Student: What is the target?

Tutor: A Sel1 repeat family protein from Streptomycetaceae, possibly just one domain. The site spans helices bearing aromatic, aliphatic and charged side chains, plus nearby loops.

Student: Here is the target sequence: MRFRRLHLRAGEDGGLLSGPLTGSPDEGTDDAAAVGPEIEHGTDGRVAPESLAAVRAAAERGLPVAMSNYGTALHAAGDQVGALHWYAKSWEAGNVAAGFNLGTLHWTAGNRDQARLVWEQAADCGDVDAMLGLVRLAFERDDRPTIERWVPRIYSQDLAFPITSVGVAFGSRGYTSEALRAFTIAGDLGDAYAMKYRAEILEARGEHEQAGALRARAAEAEHLY

And the starting binder, a nanobody: QLQLQESGPGLVKPSETLSLTCTVSGGSITETFYAWGWIRQPPGKGLEWIGHIVFNIFKIYNPSLENRVTISVDTSKNQFSLKLSSVTAADTAVYYCARVDILFVGREPLYFDYRGQGTLVTVSS

Backbone model:
Amino acid sequence: MRFRRLHLRAGEDGGLLSGPLTGSPDEGTDDAAAVGPEIEHGTDGRVAPESLAAVRAAAERGLPVAMSNYGTALHAAGDQVGALHWYAKSWEAGNVAAGFNLGTLHWTAGNRDQARLVWEQAADCGDVDAMLGLVRLAFERDDRPTIERWVPRIYSQDLAFPITSVGVAFGSRGYTSEALRAFTIAGDLGDAYAMKYRAEILEARGEHEQAGALRARAAEAEHLY
Amino acid sequence: QLQLQESGPGLVKPSETLSLTCTVSGGSITETFYAWGWIRQPPGKGLEWIGHIVFNIFKIYNPSLENRVTISVDTSKNQFSLKLSSVTAADTAVYYCARVDILFVGREPLYFDYRGQGTLVTVSS
Repeated sequence: MRFRRLHLRAGEDGGLLSGPLTGSPDEGTDDAAAVGPEIEHGTDGRVAPESLAAVRAAAERGLPVAMSNYGTALHAAGDQVGALHWYAKSWEAGNVAAGFNLGTLHWTAGNRDQARLVWEQAADCGDVDAMLGLVRLAFERDDRPTIERWVPRIYSQDLAFPITSVGVAFGSRGYTSEALRAFTIAGDLGDAYAMKYRAEILEARGEHEQAGALRARAAEAEHLY
Repeated sequence: QLQLQESGPGLVKPSETLSLTCTVSGGSITETFYAWGWIRQPPGKGLEWIGHIVFNIFKIYNPSLENRVTISVDTSKNQFSLKLSSVTAADTAVYYCARVDILFVGREPLYFDYRGQGTLVTVSS
């Protein structure tokens, strides 16, 4: 069964981060020495002080992923200037995922053109989260050429999470056939959430037997982790 | 500035239904690309995801709760709600409502960009 863990953003002042800023957990765990320490949260959902100190020290030693992780912690604490500084340092040191985080800061500040420019650079380097950022902007602008450019690249990554996200984006815009295709691809990659989203669409169409079978398949997939 | 506020009874009897409402101000729950969800924290324990909903169409619930949970939206009041049926003392917790960007709803861990202050619900005879 895969455990769903939670990260709360700076809740009292209305938190400005959206989604994970450092990529999926799988991208950094295979080379812990190159990645350095990660931010940990206490039982109250706040950043644990000892993990923050360790990440800061690694960032100050020049570890590119630690720089981005420290930038994320500063952003969550409301230090946008510090977050921008450390994301830029991480990006300059070759951490492509920091380009996604930098673009996300611009996006949350309302600087959509700057977010697009940075995300384009990171997406050209193969960062799937930046590709999702571009797809989000393209949906907001009804920019079909950009959607048609980046969605096939997202599908080619063979990563279930980004494909499920594309499916939700299509579904929220009423592109039901495209949503079903995305959920089928991600479900075949083992994503139980994609199976559940597909089941919701089938249920709405009155296809209760197929929806029930997908929900049962989704429940089995969750228990295997 | 977007703000979320939980409301509802602070005391619920065992076997009854816990019912909470989240009122959203400074933004619209119909704004595209956001999901709306519920989190809880039992006393002395970590945060637990309850579930989320996108446009009253896409729903996903924590598997441990999914046979007891309903999340729904009232667009006319800019509100979304939680119903948790058949409660026991184990459901005593601080309950938070929250917002998530939909492009990241399939990602683990889940990230919320806004949440309410929380409301304590006690399940007791």

Tutor: Numbering is sequential along each chain, not an antibody scheme. All structures and binding outcomes here are computed, not measured.

Student: Take F33->L/E108->P/Y111->G. In CDR1, F33 touches target R136, F139, E140, A169 and R173. In CDR3, E108 salt-bridges target R2, and Y111 meets target H7, G19 and P20.

Tutor: A predicted gain, so this mutant becomes the template, the best design so far, on which we build. L33 keeps those neighbors and adds a backbone hydrogen bond to target S172. P108 meets target A10, and G111 has no steady partner. CDR1 may sit better, but no substitution is isolated.

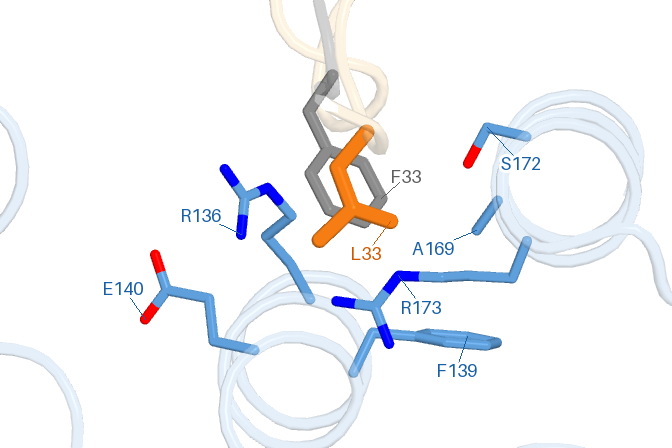
F33->L near target R136, F139 and S172, with the old side chain gray, the new orange and target residues blue. Throughout, dashed lines are the polar contacts of just the one model drawn; a bond that most other predictions lack is treated as absent in the text.

Student: What about I57->R/R107->V/L110->Q? I57, in CDR2, grazes target G171 and E200, R107 salt-bridges target D129, and L110 brushes target L8.

Tutor: It scores level with the template, which stays. R57 skims target E200, V107 meets target Y193, and Q110 reaches target R5 and F161. New packing may offset the lost salt bridge.

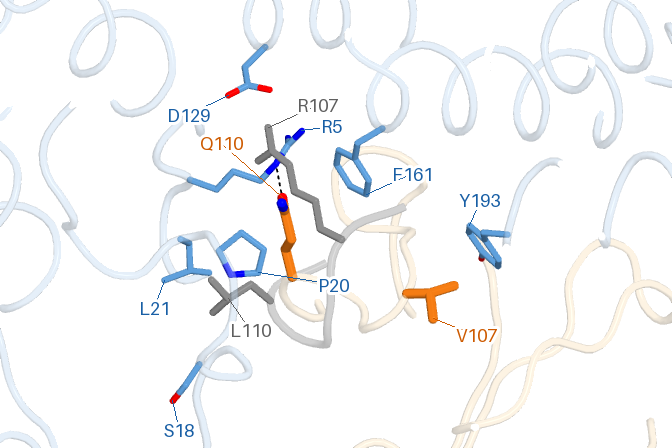
R107->V/L110->Q with target R5, D129, F161 and Y193.

Student: And F104->L/V105->G in CDR3? F104 rests on target T104 and W107, V105 on target V168.

Tutor: The modelled interface improves greatly, and both substitutions carry forward. L104 nestles among target F100, W107, W119 and R136. G105 has no stable contact, while binder L103 gains target V135 and F139. Smaller side chains plausibly let the loop settle against this largely hydrophobic surface.

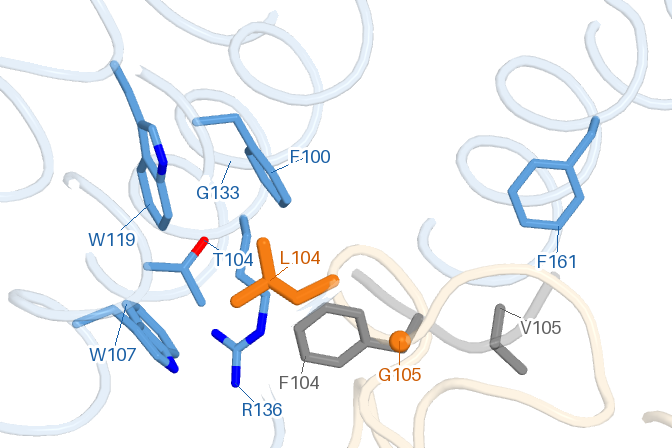
F104->L/V105->G with target F100, W107, W119 and R136.

Student: How does I102->V/L110->E/G111->N fare? I102 lies against target V168 and A169, L110 now grazes target L21, and G111 is free.

Tutor: It is predicted to be tolerated, without benefit, so the template stands. V102 keeps both partners, E110 brushes target L17, and N111 stays free. Valine apparently supplies similar packing.

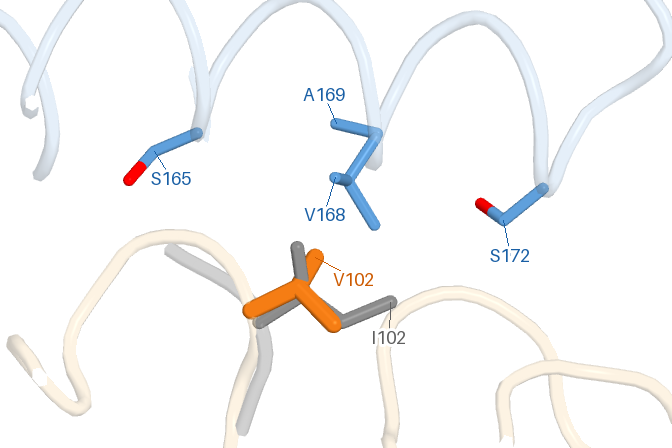
I102->V beside target V168 and A169.

Student: Consider N56->G/R107->N. N56, in CDR2, lacks a steady partner; R107 now touches target F161 and salt-bridges target D191.

Tutor: This is computed to be favorable and becomes the template. N107 retains target F161 and adds packing and a hydrogen bond with target Y225. A short amide may suit that aromatic edge, though G56, still without contacts, could help by easing a turn.

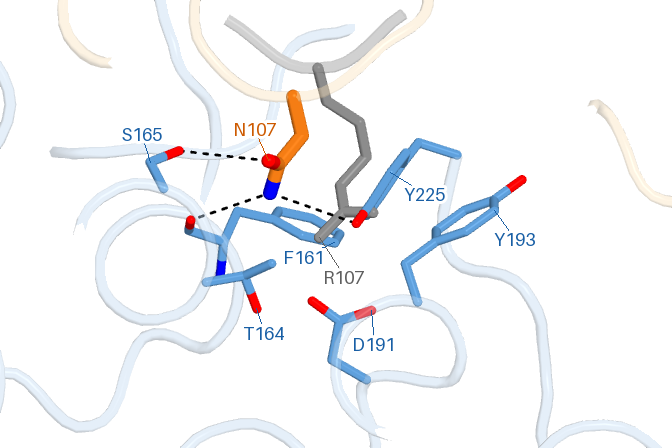
R107->N with target F161, D191 and Y225.

Student: What of I57->V/F58->W? In CDR2, I57 contacts target G171, and F58 sits among target V168, G171, F183, Y197 and I201.

Tutor: That scores below the template. W58 trades target V168 and G171 for E200, V57 loosens, and binder K59 loses its backbone hydrogen bond to target E200. The larger ring may fit the pocket poorly.

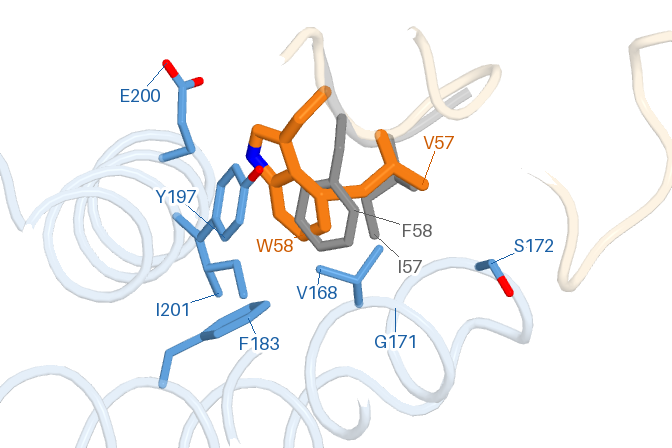
I57->V/F58->W with target G171, F183, Y197 and E200.

Student: And I57->T/F58->Y/L104->F? I57 and F58 start with those same contacts, and L104 in the target's aromatic cluster.

Tutor: A large predicted loss. The binder adopts another pose, with Y58 on target Y193, T57 just reaching it, and F104 on target W107, G133 and R136. The added hydroxyl might disfavor the hydrophobic pocket, but any of the substitutions could contribute.

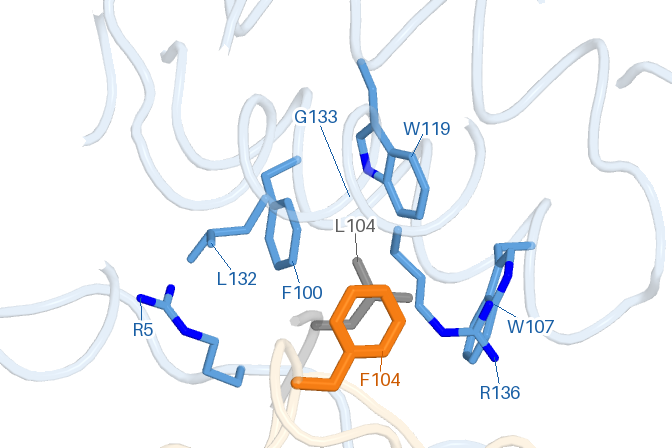
L104->F with target F100, W107, G133 and R136.

Student: What happens with D101->Y/N107->M? In CDR3, D101 salt-bridges target R136, and N107 engages target F161 and Y225.

Tutor: It scores far below the template. No reliable pose emerges, so contacts cannot explain it, though removing the charge pair is a plausible cause.

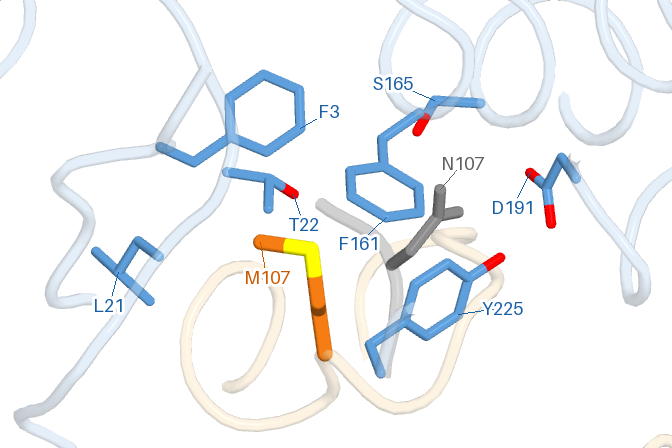
N107->M, overlaid on the template's pose, near target F161 and Y225.

Student: How about L33->M/G106->Q? L33 touches target R136, F139, A169 and R173 and bonds to target S172; G106, in CDR3, skims target S165.

Tutor: The modelled interface deteriorates sharply. M33 keeps the packing but loses the bond, while Q106 hydrogen-bonds to target S165. Binder W49, K59 and F112 also lose contacts, suggesting that the new side chains displace the binder.

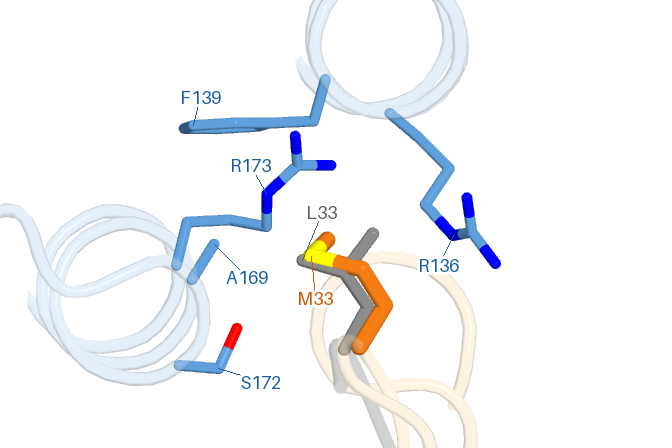
L33->M with target R136, F139, S172 and R173.

Student: Take I60->Y/G105->D/D113->F. I60, in CDR2, lies on target Y193, K196 and Y197. In CDR3, G105 is free and D113 grazes target L8.

Tutor: This is predicted to be severely damaging. The binder cannot be placed with confidence, so crowding at 60 or lost flexibility at 105 is only conjecture.

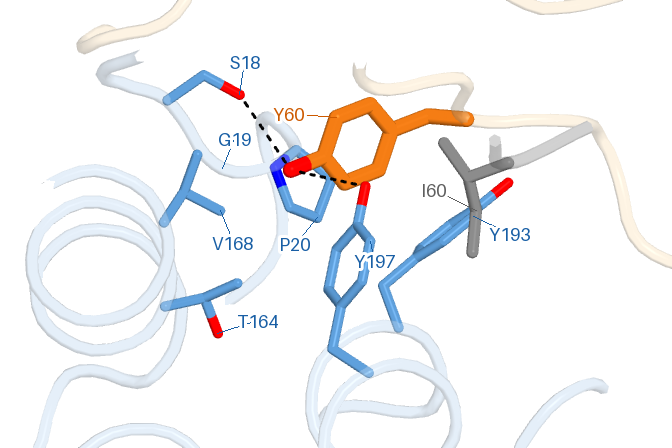
I60->Y near target V168, Y193 and Y197.

Student: And I102->V/N107->M/P109->W? I102 touches target V168 and A169, N107 bonds to target Y225, and P109 brushes that tyrosine.

Tutor: The prediction is essentially unchanged, and we keep the template. V102 holds its partners, M107 lies against target F161 and Y193, and W109 finds no lasting contact. Methionine's packing may compensate for the hydrogen bond.

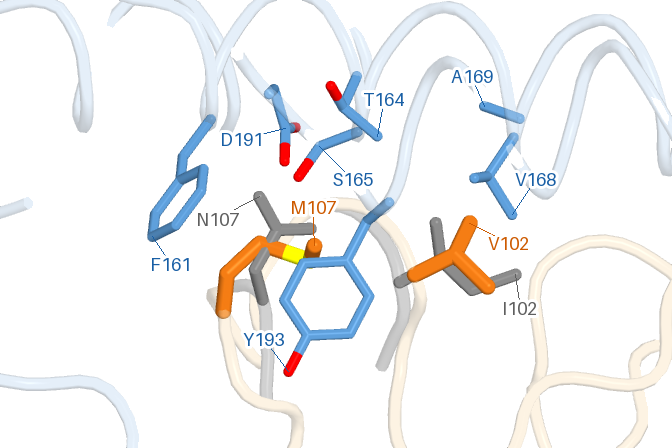
I102->V/N107->M with target F161, V168, A169 and Y193.

Student: What about D101->E/N107->M/Y114->Q? D101 pairs with target R136, N107 with target Y225, and Y114, in CDR3, has no steady partner.

Tutor: It is computed to be strongly unfavorable, with no dependable pose. Since M107 is tolerated in another mutant, suspicion falls on E101. Glutamate keeps the charge, so length may matter too, although Q114 could contribute.

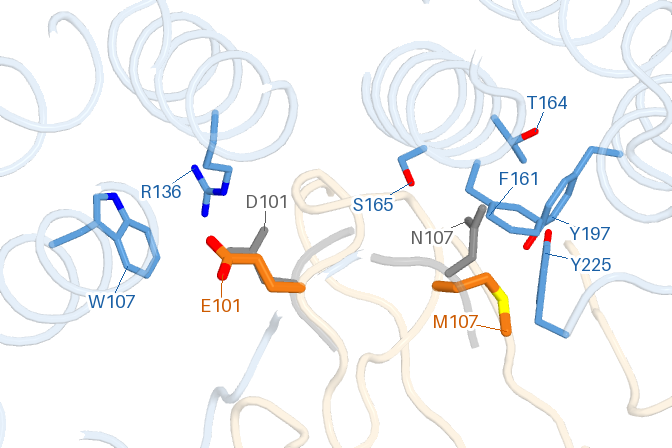
D101->E/N107->M, overlaid on the template's pose, near target R136, F161 and Y225.

Student: Then D101->I/I102->T/Y114->E? D101 has its salt bridge, I102 meets target V168 and A169, and Y114 is free.

Tutor: The predicted loss is large. I101 moves to target W107 and T108, T102 makes a backbone hydrogen bond to target R136, and binder T32 and L33 release target S172. Losing the salt bridge and adjacent hydrophobic packing probably unseats the loops.

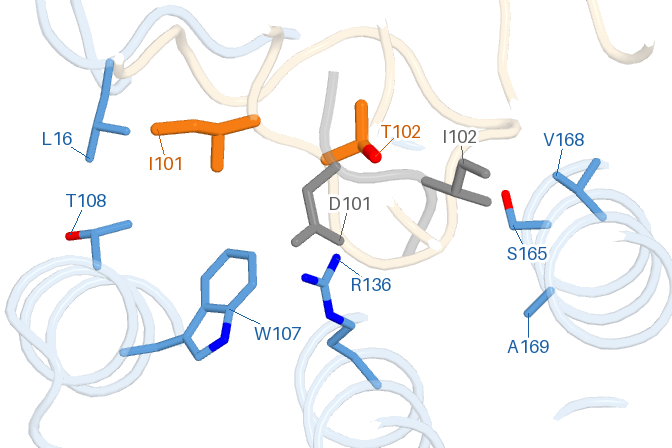
D101->I/I102->T with target W107, T108, R136 and V168.

Student: How does L104->F/N107->R do? L104 contacts target F100, W107, W119 and R136; N107 contacts target F161 and Y225.

Tutor: The modelled interface deteriorates. F104 keeps those partners and adds target L8 and G133, while R107 keeps the packing without the hydrogen bond. Binder K59 also loses its bond to target E200. Extra bulk may shift the binder, so more contacts need not mean a better fit.

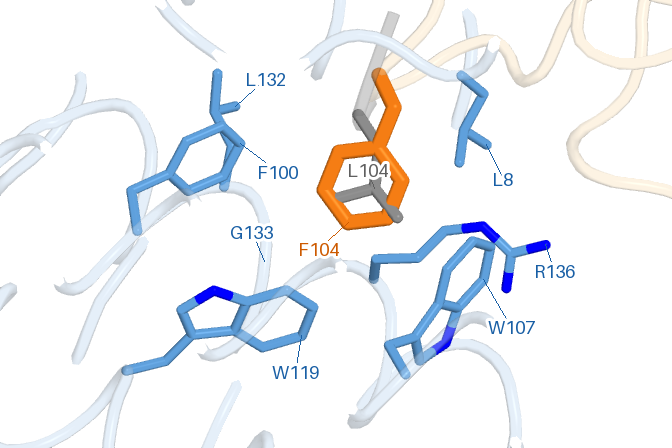
L104->F with target L8, F100, W107 and W119.

Student: Consider F58->W/P108->V/G111->S. F58 occupies its hydrophobic pocket, P108 grazes target Y225, and G111 skims target H7 and L17.

Tutor: This mutant scores far below the template. W58 keeps the pocket contacts and hydrogen-bonds to target E200, V108 is free, and S111 bonds to the backbone of target L8. However, binder H52 loses its hydrogen bond to target Y197. Tryptophan may disturb its neighbors, or replacing proline and glycine may reshape CDR3.

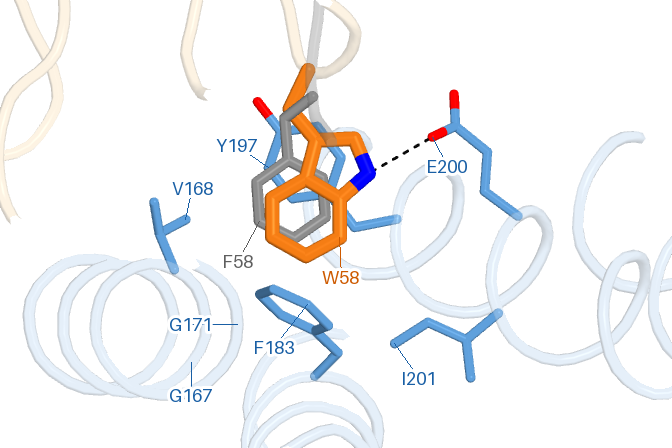
F58->W with target F183, Y197, E200 and I201.

Student: And F58->S/D101->Y, changing that pocket residue and the partner of target R136?

Tutor: It is predicted to be highly damaging. In a different pose, S58 has no stable contact, while Y101 bonds to target D129 and touches target L132 and F161. Two anchors are probably lost together.

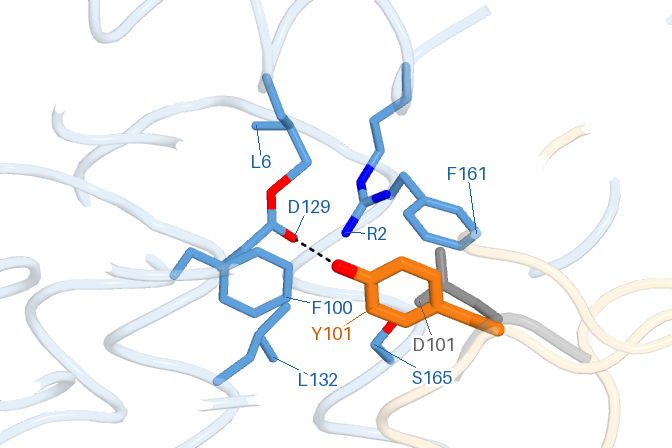
D101->Y, with the template overlaid on the new pose, near target D129, L132 and F161.

Student: Which design is best overall?

Tutor: The one carrying F33->L/N56->G/F104->L/V105->G/R107->N/E108->P/Y111->G. It scores far above the start, with a confidently predicted interface: QLQLQESGPGLVKPSETLSLTCTVSGGSITETLYAWGWIRQPPGKGLEWIGHIVFGIFKIYNPSLENRVTISVDTSKNQFSLKLSSVTAADTAVYYCARVDILLGGNPPLGFDYRGQGTLVTVSS

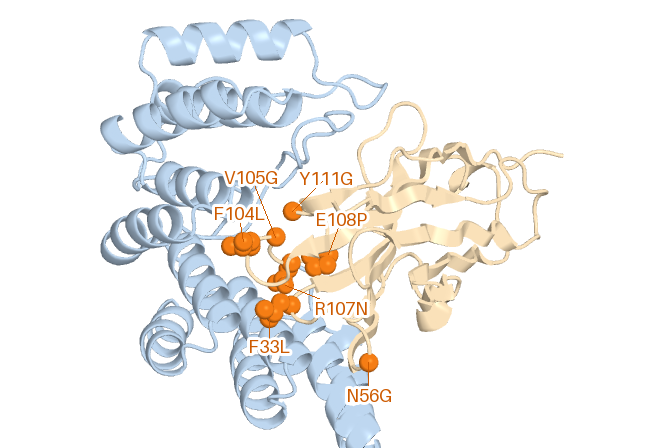
The final complex, with the target pale blue, the binder pale orange and side chains differing from the start as orange spheres.

Student: So what does this target want from a binder?

Tutor: The predictions favor phenylalanine at 58, in the pocket around target F183, Y197 and I201, and aspartate at 101, paired with target R136. They favor aliphatic packing along the helices: leucine at 33 and 103 by target F139, isoleucine at 60 on target Y193, isoleucine or valine at 102 on target V168, and leucine at 104 among target F100, W107 and W119. Asparagine at 107 suits target Y225, with methionine apparently tolerated, and the best model has glycines at 56, 105, 106 and 111.

They argue against replacing binder F58 or D101, restoring phenylalanine at 104, or enlarging 105 and 106. Because substitutions always come in groups here, each single-position preference remains an inference.